Scientist: The target is a CdiI immunity protein domain-containing protein from Luteibacter: MNEQLVRALIDVCVFLEYSGDDVIEPDAAVKAFEDLAATLQSAEPSVQRELRSEISRQASSFGPGTSSFVEHLADHIGLHGAE

The starting antibody Fv, numbered sequentially along each chain, is: VH: EVQLVQSGPELKKPGASVKVSCKASGYTFTKRALNWVRQAPGQGLEWMGWIDLETGKPTYADDFKGRFVFSLDTSVSTAYLQISSLKAEDTAVYYCERDIFTSNWGQGTLVTVSS VL: DIQVTQSPSSLSASVGDRVTITCITSTDILFGLNWYQQKPGKVPKLLISGASRLQPGVPSRFSGSGSGTDFTLTISSLQPEDVATYYCLQERGDTQTFGQGTKVEIK

The predicted pose of the binder on its target:
């Protein structure tokens, strides 16, 4: 799994989560996240498990609060790997 | 746009207490972490810990477990740093700061402790 | 826990010089390293996040590189307004650690 591609994905998700209403309209942020999640869920299950693993590996590179959000991001997206 | 405005400078004697405030504006206060950072005169930056704005749960760096207490009043979008049993070495500028992706620093609060 | 060693502690350079500041961590932190600029009497300003991501409004002469344990802030052509103290900030999970700082001056 390409480290930089996954980091870019995480950075976008953090931006959608942490931006204020004056930066991103809330319904637009939700729509963007839902569309992203749907696209990722269409990948092969093995790719989704690799993505989940790489997200978890990178989570500790984020600071207080953000690290916890990233740690749970794969679950928020609905990626394979929990069952 | 998010702004962090801190309370004014404090002059205290050893053994007293101080409470520094950090008021946020312009967003949903409860979705982000707030960090406290200390800078003694002529010294570098020192991370003190953070408080979870959603739950109010504080986390302290090892050197700041004890006399330092982080708290919130979400009704006025304000975080607090309380320091008890002040010592001369507590003389510093204290900053509140948010999340590195949207890094916003308060203007700093000078606390001077002198005998 | 994780130690951060920033070097040099100070430097003096001419306008137009290339300036390099380094931070070395005691353990692999991937890209969990940020760079701050603090001008005298001012609050710190974030320049670079995640080792290499230049913040909005920061001049392109600033760049960050590295991953793992070795990180570098580069000013490609030092300008008079770059006189400041620079700090790296290491992040790992719920903790942060600042480097000791590098004071940059003009000759």
């Amino acid at each position: 799994m390409n480290e930089q591609l996954v980091r870019a994905l995480i950075d976008v998700c953090v931006f959608l989560e942490y931006s204020g209403d004056d930066v991103i309209e809330p319904d637009a942020a939700v729509k963007a996240f839902e569309d992203l999640a749907a696209t990722l869920q269409s990948a092969e299950p093995s790719v989704q498990r690799e993505l989940r693993s790489e997200i978890s590996r990178q989570a500790s590179s984020f600071g207080p609060g953000t690290s916890s959000f990233v740690e749970h991001l794969a679950d928020h997206i609905g990626l394979h790997g929990a069952e | 746009e998010v702004q962090l405005v801190q309370s004014g400078p404090e002059l205290k004697k050893p053994g007293a207490s101080v409470k520094v405030s950090c008021k946020a504006s312009g967003y949903t206060f409860t979705k982000r972490a707030l960090n406290w950072v200390r800078q003694a005169p002529g010294q570098g930056l020192e991370w003190m810990g953070w408080i979870d704005l959603e739950t109010g749960k504080p986390t302290y760096a090892d050197d700041f477990k004890g006399r330092f207490v982080f708290s919130l009043d979400t009704s006025v979008s304000t975080a607090y740093l309380q320091i008890s049993s002040l010592k001369a070495e507590d003389t510093a500028v204290y900053y509140c700061e948010r999340d590195i992706f949207t890094s916003n620093w308060g203007q700093g609060t000078l606390v001077t402790v002198s005998s | 826990d994780i130690q951060v060693t920033q070097s040099p502690s100070s430097l003096s350079a001419s306008v137009g010089d290339r300036v390099t500041i380094t931070c070395i961590t005691s353990t692999d932190i991937l890209f969990g390293l940020n760079w701050y600029q603090q001008k005298p009497g001012k609050v710190p300003k974030l320049l670079i996040s995640g080792a290499s991501r230049l913040q909005p409004g920061v001049p392109s002469r600033f760049s960050g590189s590295g991953s793992g344990t070795d990180f570098t802030l580069t000013i490609s052509s030092l300008q008079p307004e770059d006189v400041a103290t620079y700090y790296c900030l290491q992040e790992r999970g719920d903790t942060q650690t600042f480097g000791q700082g590098t004071k940059v001056e003009i000759k």

Colleague: Every structure and binding outcome here is a prediction, with no measurement behind it.

Scientist: VH and VL start unchanged except for VL E91Q, which replaces a CDR-L3 glutamate resting against target Gly63. Does this variant bind less or more avidly than the starting design?

Colleague: More avidly, by prediction, so it becomes the incumbent. Gln91 hydrogen-bonds to the backbone of target Ser61, and VL Asp94 gains a bond to that of target Gly65. The amide probably helps because it can donate a hydrogen bond to a backbone carbonyl, which a carboxylate cannot.

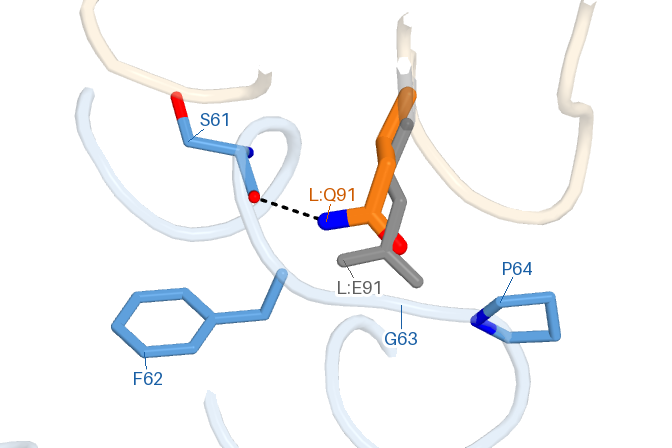
VL E91Q beside target Ser61 to Pro64, with the old side chain gray, the new one orange and target residues blue. Each close-up shows one of several predicted models, with close polar atoms joined by dashes; the discussion ignores those that don't recur across predictions.

Scientist: VL Q91L puts leucine in place of that glutamine bonded to target Ser61. Gain, loss, or wash?

Colleague: A large predicted loss, so Gln91 stays. No reliable binding pose emerges. Leucine is similar in size but has no polar group, so it may leave the target backbone without a partner.

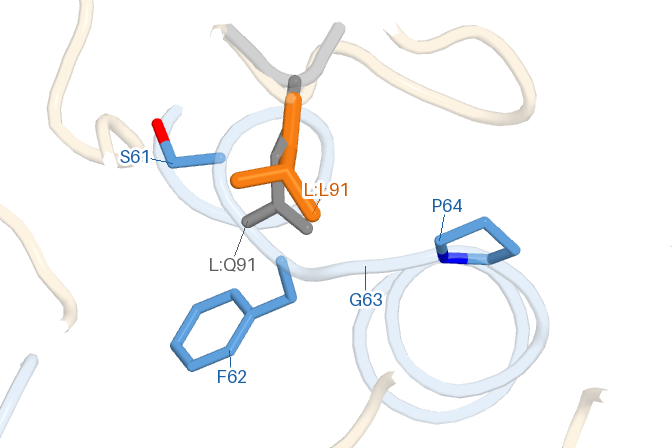
VL Q91L laid onto the earlier design's pose, near target Ser61 to Pro64.

Scientist: VL Phe31, in CDR-L1, lies against target Arg7, Gln58, Ser61 and Phe62, and VL Gln96 against target Pro64. Is VL F31I + VL Q96E harmful or helpful to the complex?

Colleague: Very harmful, the prediction says, and the incumbent stands. The antibody cannot be placed with confidence. Losing the broad aromatic face or putting a charge beside proline could each be responsible.

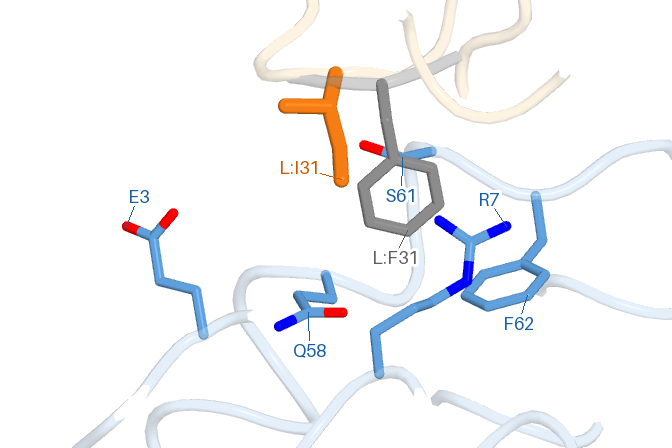
VL F31I with target Glu3, Arg7, Gln58, Ser61 and Phe62.

Scientist: VL F31Y + VL G50Q changes the same ring and a CDR-L2 glycine whose backbone bonds to target Arg7. Is complex formation favoured or disfavoured?

Colleague: Disfavoured in the model, so neither is kept. Tyr31 hydrogen-bonds to target Glu3 but retains only the Arg7 packing. Gln50 keeps the backbone bond and adds bonds to target Ser61, while VL Ile29 and Asp94 lose theirs to the target. The new polar contacts may not repay what is lost.

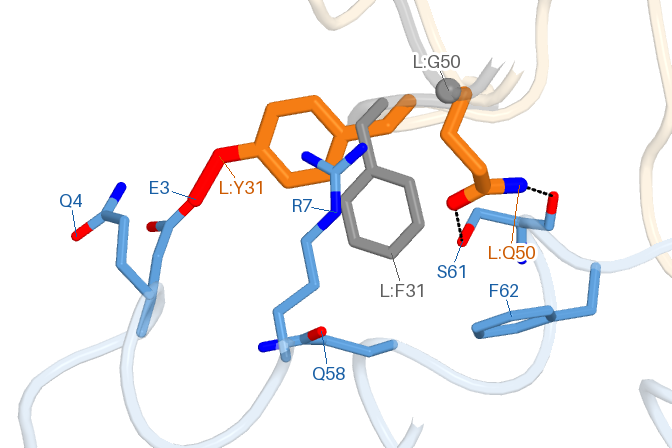
VL F31Y + VL G50Q with target Glu3, Arg7, Gln58, Ser61 and Phe62.

Scientist: VH F101Y + VL F31P alters a CDR-H3 ring touching target Phe15, along with the VL ring beside target Arg7 and Phe62. Does it leave the target bound more firmly?

Colleague: No, far less firmly, as computed, and it is dropped. There is no dependable pose to inspect. Proline removes the ring and could distort CDR-L1, though the added hydroxyl on VH may also matter.

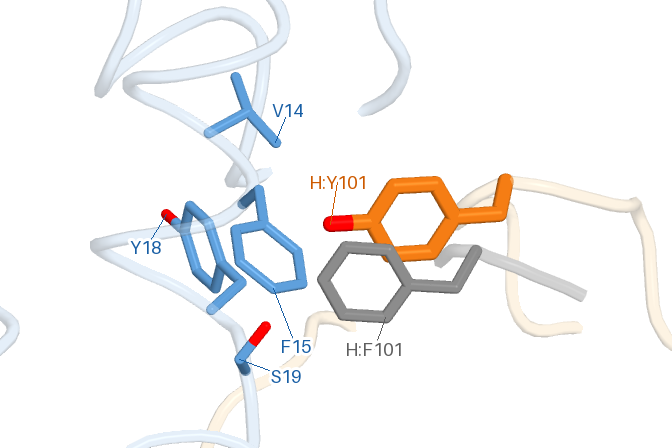
VH F101Y with target Val14, Phe15, Tyr18 and Ser19.

Scientist: VH Ala33 sits on target Pro64, VL Gly32 grazes target Ser61, and VL Gly50 bonds to target Arg7. Is VH A33T + VL G32A + VL G50R a tighter or looser binder than the incumbent?

Colleague: Predicted looser, so nothing carries forward. Arg50 adds a salt bridge to target Asp11 and contact with Phe62, and Ala32 presses on target Ser61. But Thr33 only skims target Pro64 and Gly65, and VL Gln91 and Asp94 lose their hydrogen bonds. The added bulk may shift the loops.

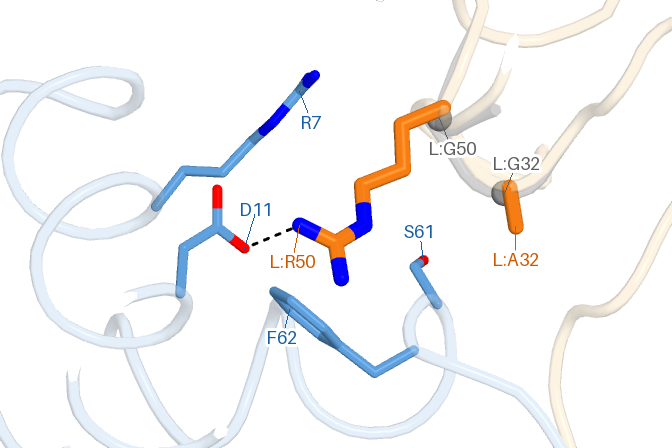
VL G50R + VL G32A with target Arg7, Asp11, Ser61 and Phe62.

Scientist: Take VH D99E + VL I29A + VL F31S. Asp99 has no stable contact, Ile29 bonds through its backbone to target Ser61, and Phe31 covers the patch around target Phe62. Less or more avid?

Colleague: Less avid in the prediction, and the incumbent remains. Glu99 still finds no steady partner, Ala29 just brushes target Ser61, and Ser31 hardly reaches target Arg7. New backbone bonds form nearby, but VL Gly50 and Gln91 lose theirs. The smaller side chains probably leave CDR-L1 underpacked.

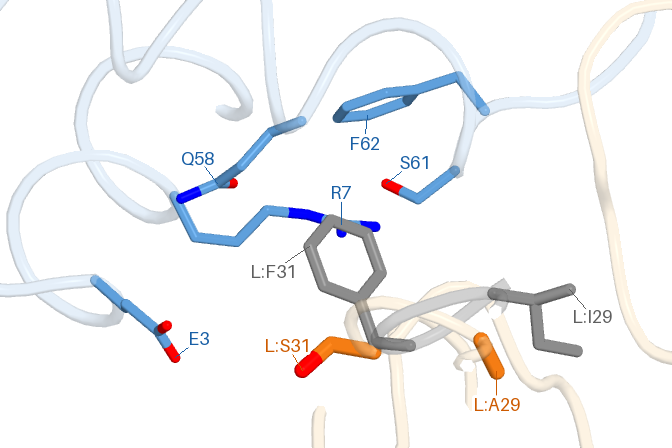
VL F31S + VL I29A with target Arg7, Gln58, Ser61 and Phe62.

Scientist: VH Asn35 lightly touches target Pro64, and VL Gly93 bonds backbone to backbone with target Ser60. Quick check on VH N35A + VL G93T: gain, loss, or wash?

Colleague: A modelled loss, so both are discarded. Neither new residue holds a steady contact. VL Arg92 picks up a bond to target Ser60, but VH Trp50 and VL Asp94 let go of target Gly65. Glycine may permit a loop shape that branched threonine resists, though its effect isn't isolated.

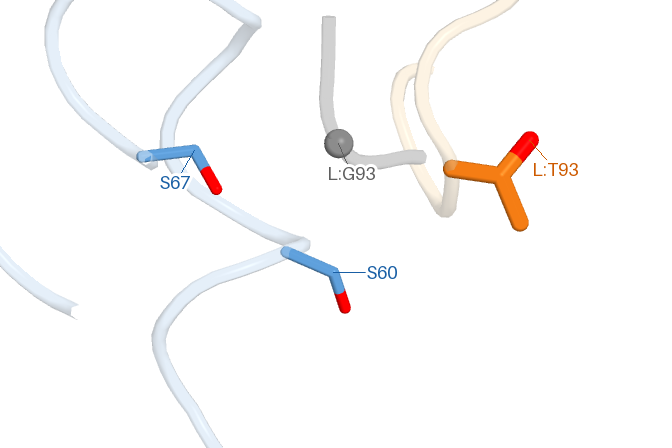
VL G93T with target Ser60 and Ser67.

Scientist: VH D99N + VL F31P + VL Q96R replaces the unengaged aspartate, the ring on target Phe62 and the glutamine on target Pro64. Harmful or helpful?

Colleague: Predicted to be very harmful, leaving the incumbent in place. No trustworthy pose appears. Both variants with VL Pro31 behave this way, which casts suspicion on it, but a long, charged arginine beside target Pro64 could contribute.

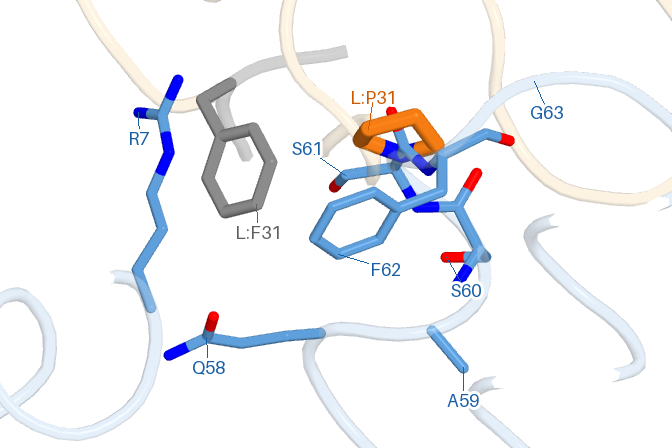
VL F31P laid onto the earlier design's pose, near target Arg7 and Gln58 to Gly63.

Scientist: VH Phe101 contacts target Phe15, VL Leu30 lies along target Arg57 and Gln58, and VL Gly50 bonds to target Arg7. Does VH F101L + VL L30Y + VL G50L favour or disfavour the complex?

Colleague: It is computed to favour it, and all three mutations enter the incumbent. Tyr30 keeps leucine's packing and adds hydrogen bonds to target Glu3, Glu54 and Arg57. Leu50 trades the Arg7 bond for packing against target Phe62, Leu101 meets target Val14, and VL Phe31 gains a backbone bond to target Ser61. Tyrosine plausibly suits its charged patch because the hydroxyl both donates and accepts hydrogen bonds, but the credit belongs to the set.

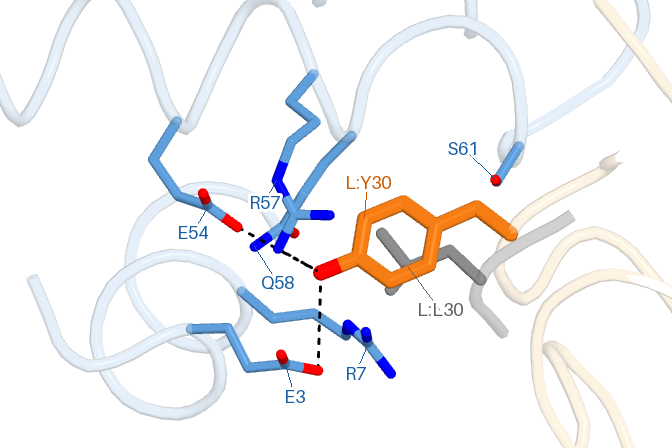
VL L30Y with target Glu3, Glu54, Arg57 and Gln58.

Scientist: VH Arg32 leans on target Tyr18 and bonds to its backbone, while VH Asp99 has no steady partner. I'm curious whether VH R32H + VH D99V holds the target more firmly.

Colleague: Yes, more firmly by prediction, and this is the new incumbent. His32 keeps the backbone bond without the packing, and Val99 just grazes target Pro64. VH Ile100 now meets target Gly65 and VH Leu101 reaches target Tyr18, although VL Asp94 loses its hydrogen bonds. The benefit may be indirect, with CDR-H3 settling closer once the charges are gone.

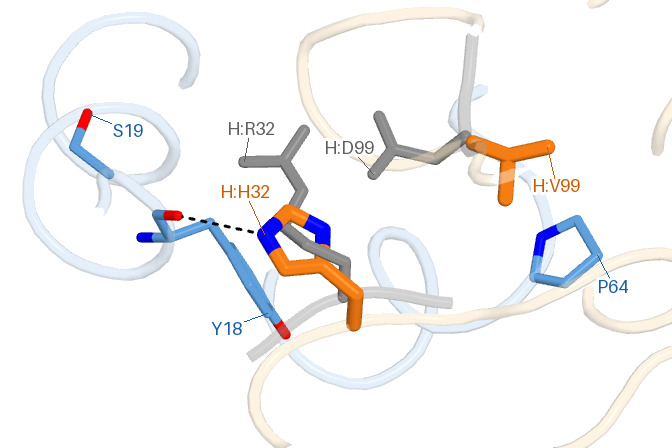
VH R32H + VH D99V with target Tyr18, Ser19 and Pro64.

Scientist: VL Tyr30 bonds to target Glu3, Glu54 and Arg57, and VL Gln91 bonds to target Ser61 while touching Phe62 and Gly63. Is VL Y30F + VL Q91I tighter or looser?

Colleague: Far looser in the model, so the incumbent holds. Phe30 retains only packing with target Arg57, and Ile91 only with target Gly63. VH His32 also loses its bond to target Tyr18. Both mutations remove hydrogen-bonding groups, which likely explains the drop, though their shares are unknown.

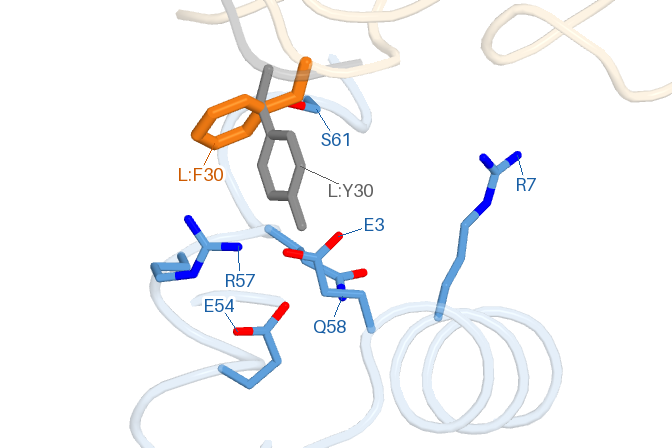
VL Y30F with target Glu3, Glu54, Arg57 and Gln58.

Scientist: VL F31D alone swaps the ring against target Arg7, Gln58, Ser61 and Phe62 for a carboxylate. Does it bind less or more avidly?

Colleague: Less avidly, as predicted, so Phe31 stays. Asp31 forms a salt bridge with target Arg7 and a hydrogen bond to Ser61, but the ring's packing disappears, along with bonds from VL Ile29, VL Tyr30 and VH His32. Filling this site seems to matter more than pairing its charge.

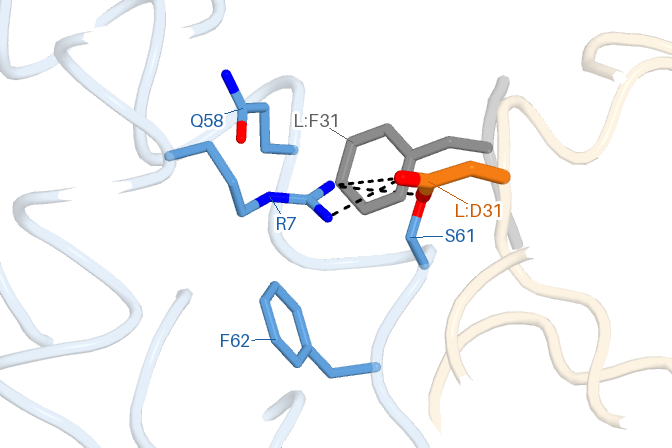
VL F31D with target Arg7, Gln58, Ser61 and Phe62.

Scientist: VL Gly32 skims target Ser61, VL Leu50 rests on target Phe62, and VL Gly93 bonds to the backbone of target Ser60. Is VL G32E + VL L50F + VL G93R a gain, loss, or wash?

Colleague: A large computed loss, and none is retained. Without a credible pose, contacts can't explain it. Long, charged side chains in place of closely placed glycines may crowd the interface.

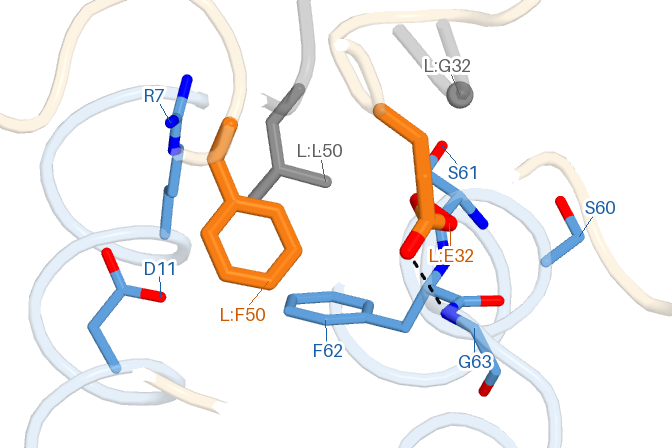
VL G32E + VL L50F with target Arg7, Asp11 and Ser60 to Gly63.

Scientist: VH Leu101 nestles among target Val14, Phe15 and Tyr18, and VL Gly32 still brushes target Ser61. Is VH L101W + VL G32Q harmful or helpful?

Colleague: Very harmful by prediction, and the incumbent is unchanged. The model settles on no convincing arrangement. Either larger side chain could exceed the available room.

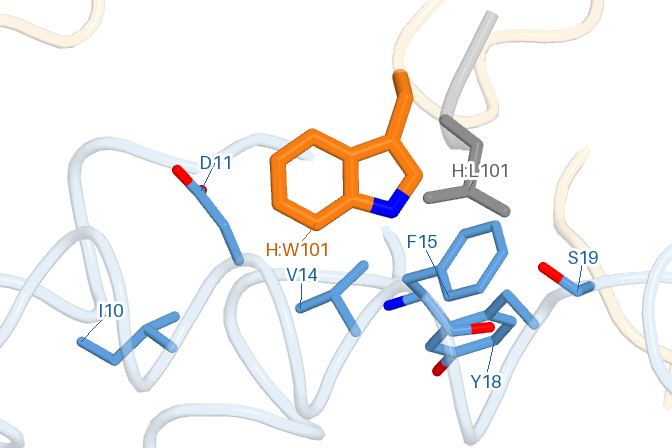
VH L101W laid onto the earlier design's pose, near target Val14, Phe15 and Tyr18.

Scientist: Which design is best overall?

Colleague: The one carrying VH R32H + VH D99V + VH F101L + VL L30Y + VL G50L + VL E91Q. It is predicted to bind far better than the start, with a confidently modelled interface. Its sequence is: VH: EVQLVQSGPELKKPGASVKVSCKASGYTFTKHALNWVRQAPGQGLEWMGWIDLETGKPTYADDFKGRFVFSLDTSVSTAYLQISSLKAEDTAVYYCERVILTSNWGQGTLVTVSS VL: DIQVTQSPSSLSASVGDRVTITCITSTDIYFGLNWYQQKPGKVPKLLISLASRLQPGVPSRFSGSGSGTDFTLTISSLQPEDVATYYCLQQRGDTQTFGQGTKVEIK

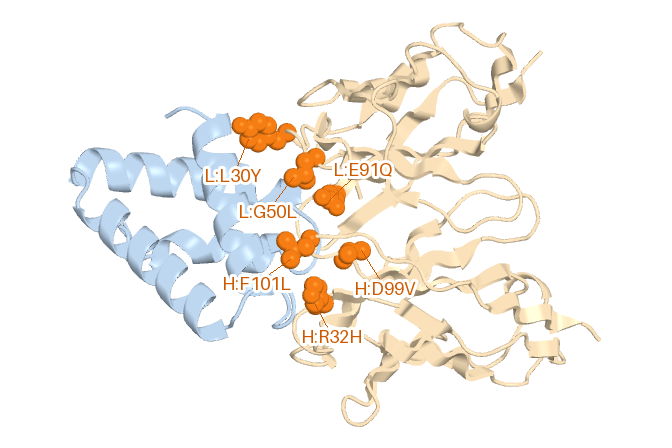
The whole final complex, with the target pale blue, the binder pale orange and side chains that differ from the start as orange spheres.

Scientist: What does this target want from a binder?

Colleague: The predictions favour a close fit around target Ser60 to Gly65. VL Gln91 offers an amide to the backbone of target Ser61, while the backbones of VL Ile29 and Gly93 bond to target Ser61 and Ser60. VL Phe31 spreads its ring across target Arg7, Gln58, Ser61 and Phe62, and VH Ala33, VH Trp50 and VL Gln96 surround target Pro64. Gln91 and Phe31 have the clearest support, from single mutations.

The combined variants suggest a hydroxyl-bearing ring at VL 30 for target Glu3, Glu54 and Arg57, and leucine-sized hydrophobes at VL 50 for target Phe62 and at VH 101 for target Val14, Phe15 and Tyr18. They also favour VH His32 together with Val99, while VL Arg53 keeps its salt bridge to target Asp11.

The predictions argue against replacing VL Phe31, putting a purely hydrophobic side chain at VL 91 and, less certainly, enlarging VL Gly32 or Gly93. A new salt bridge or hydrogen bond is not enough if the surrounding fit suffers.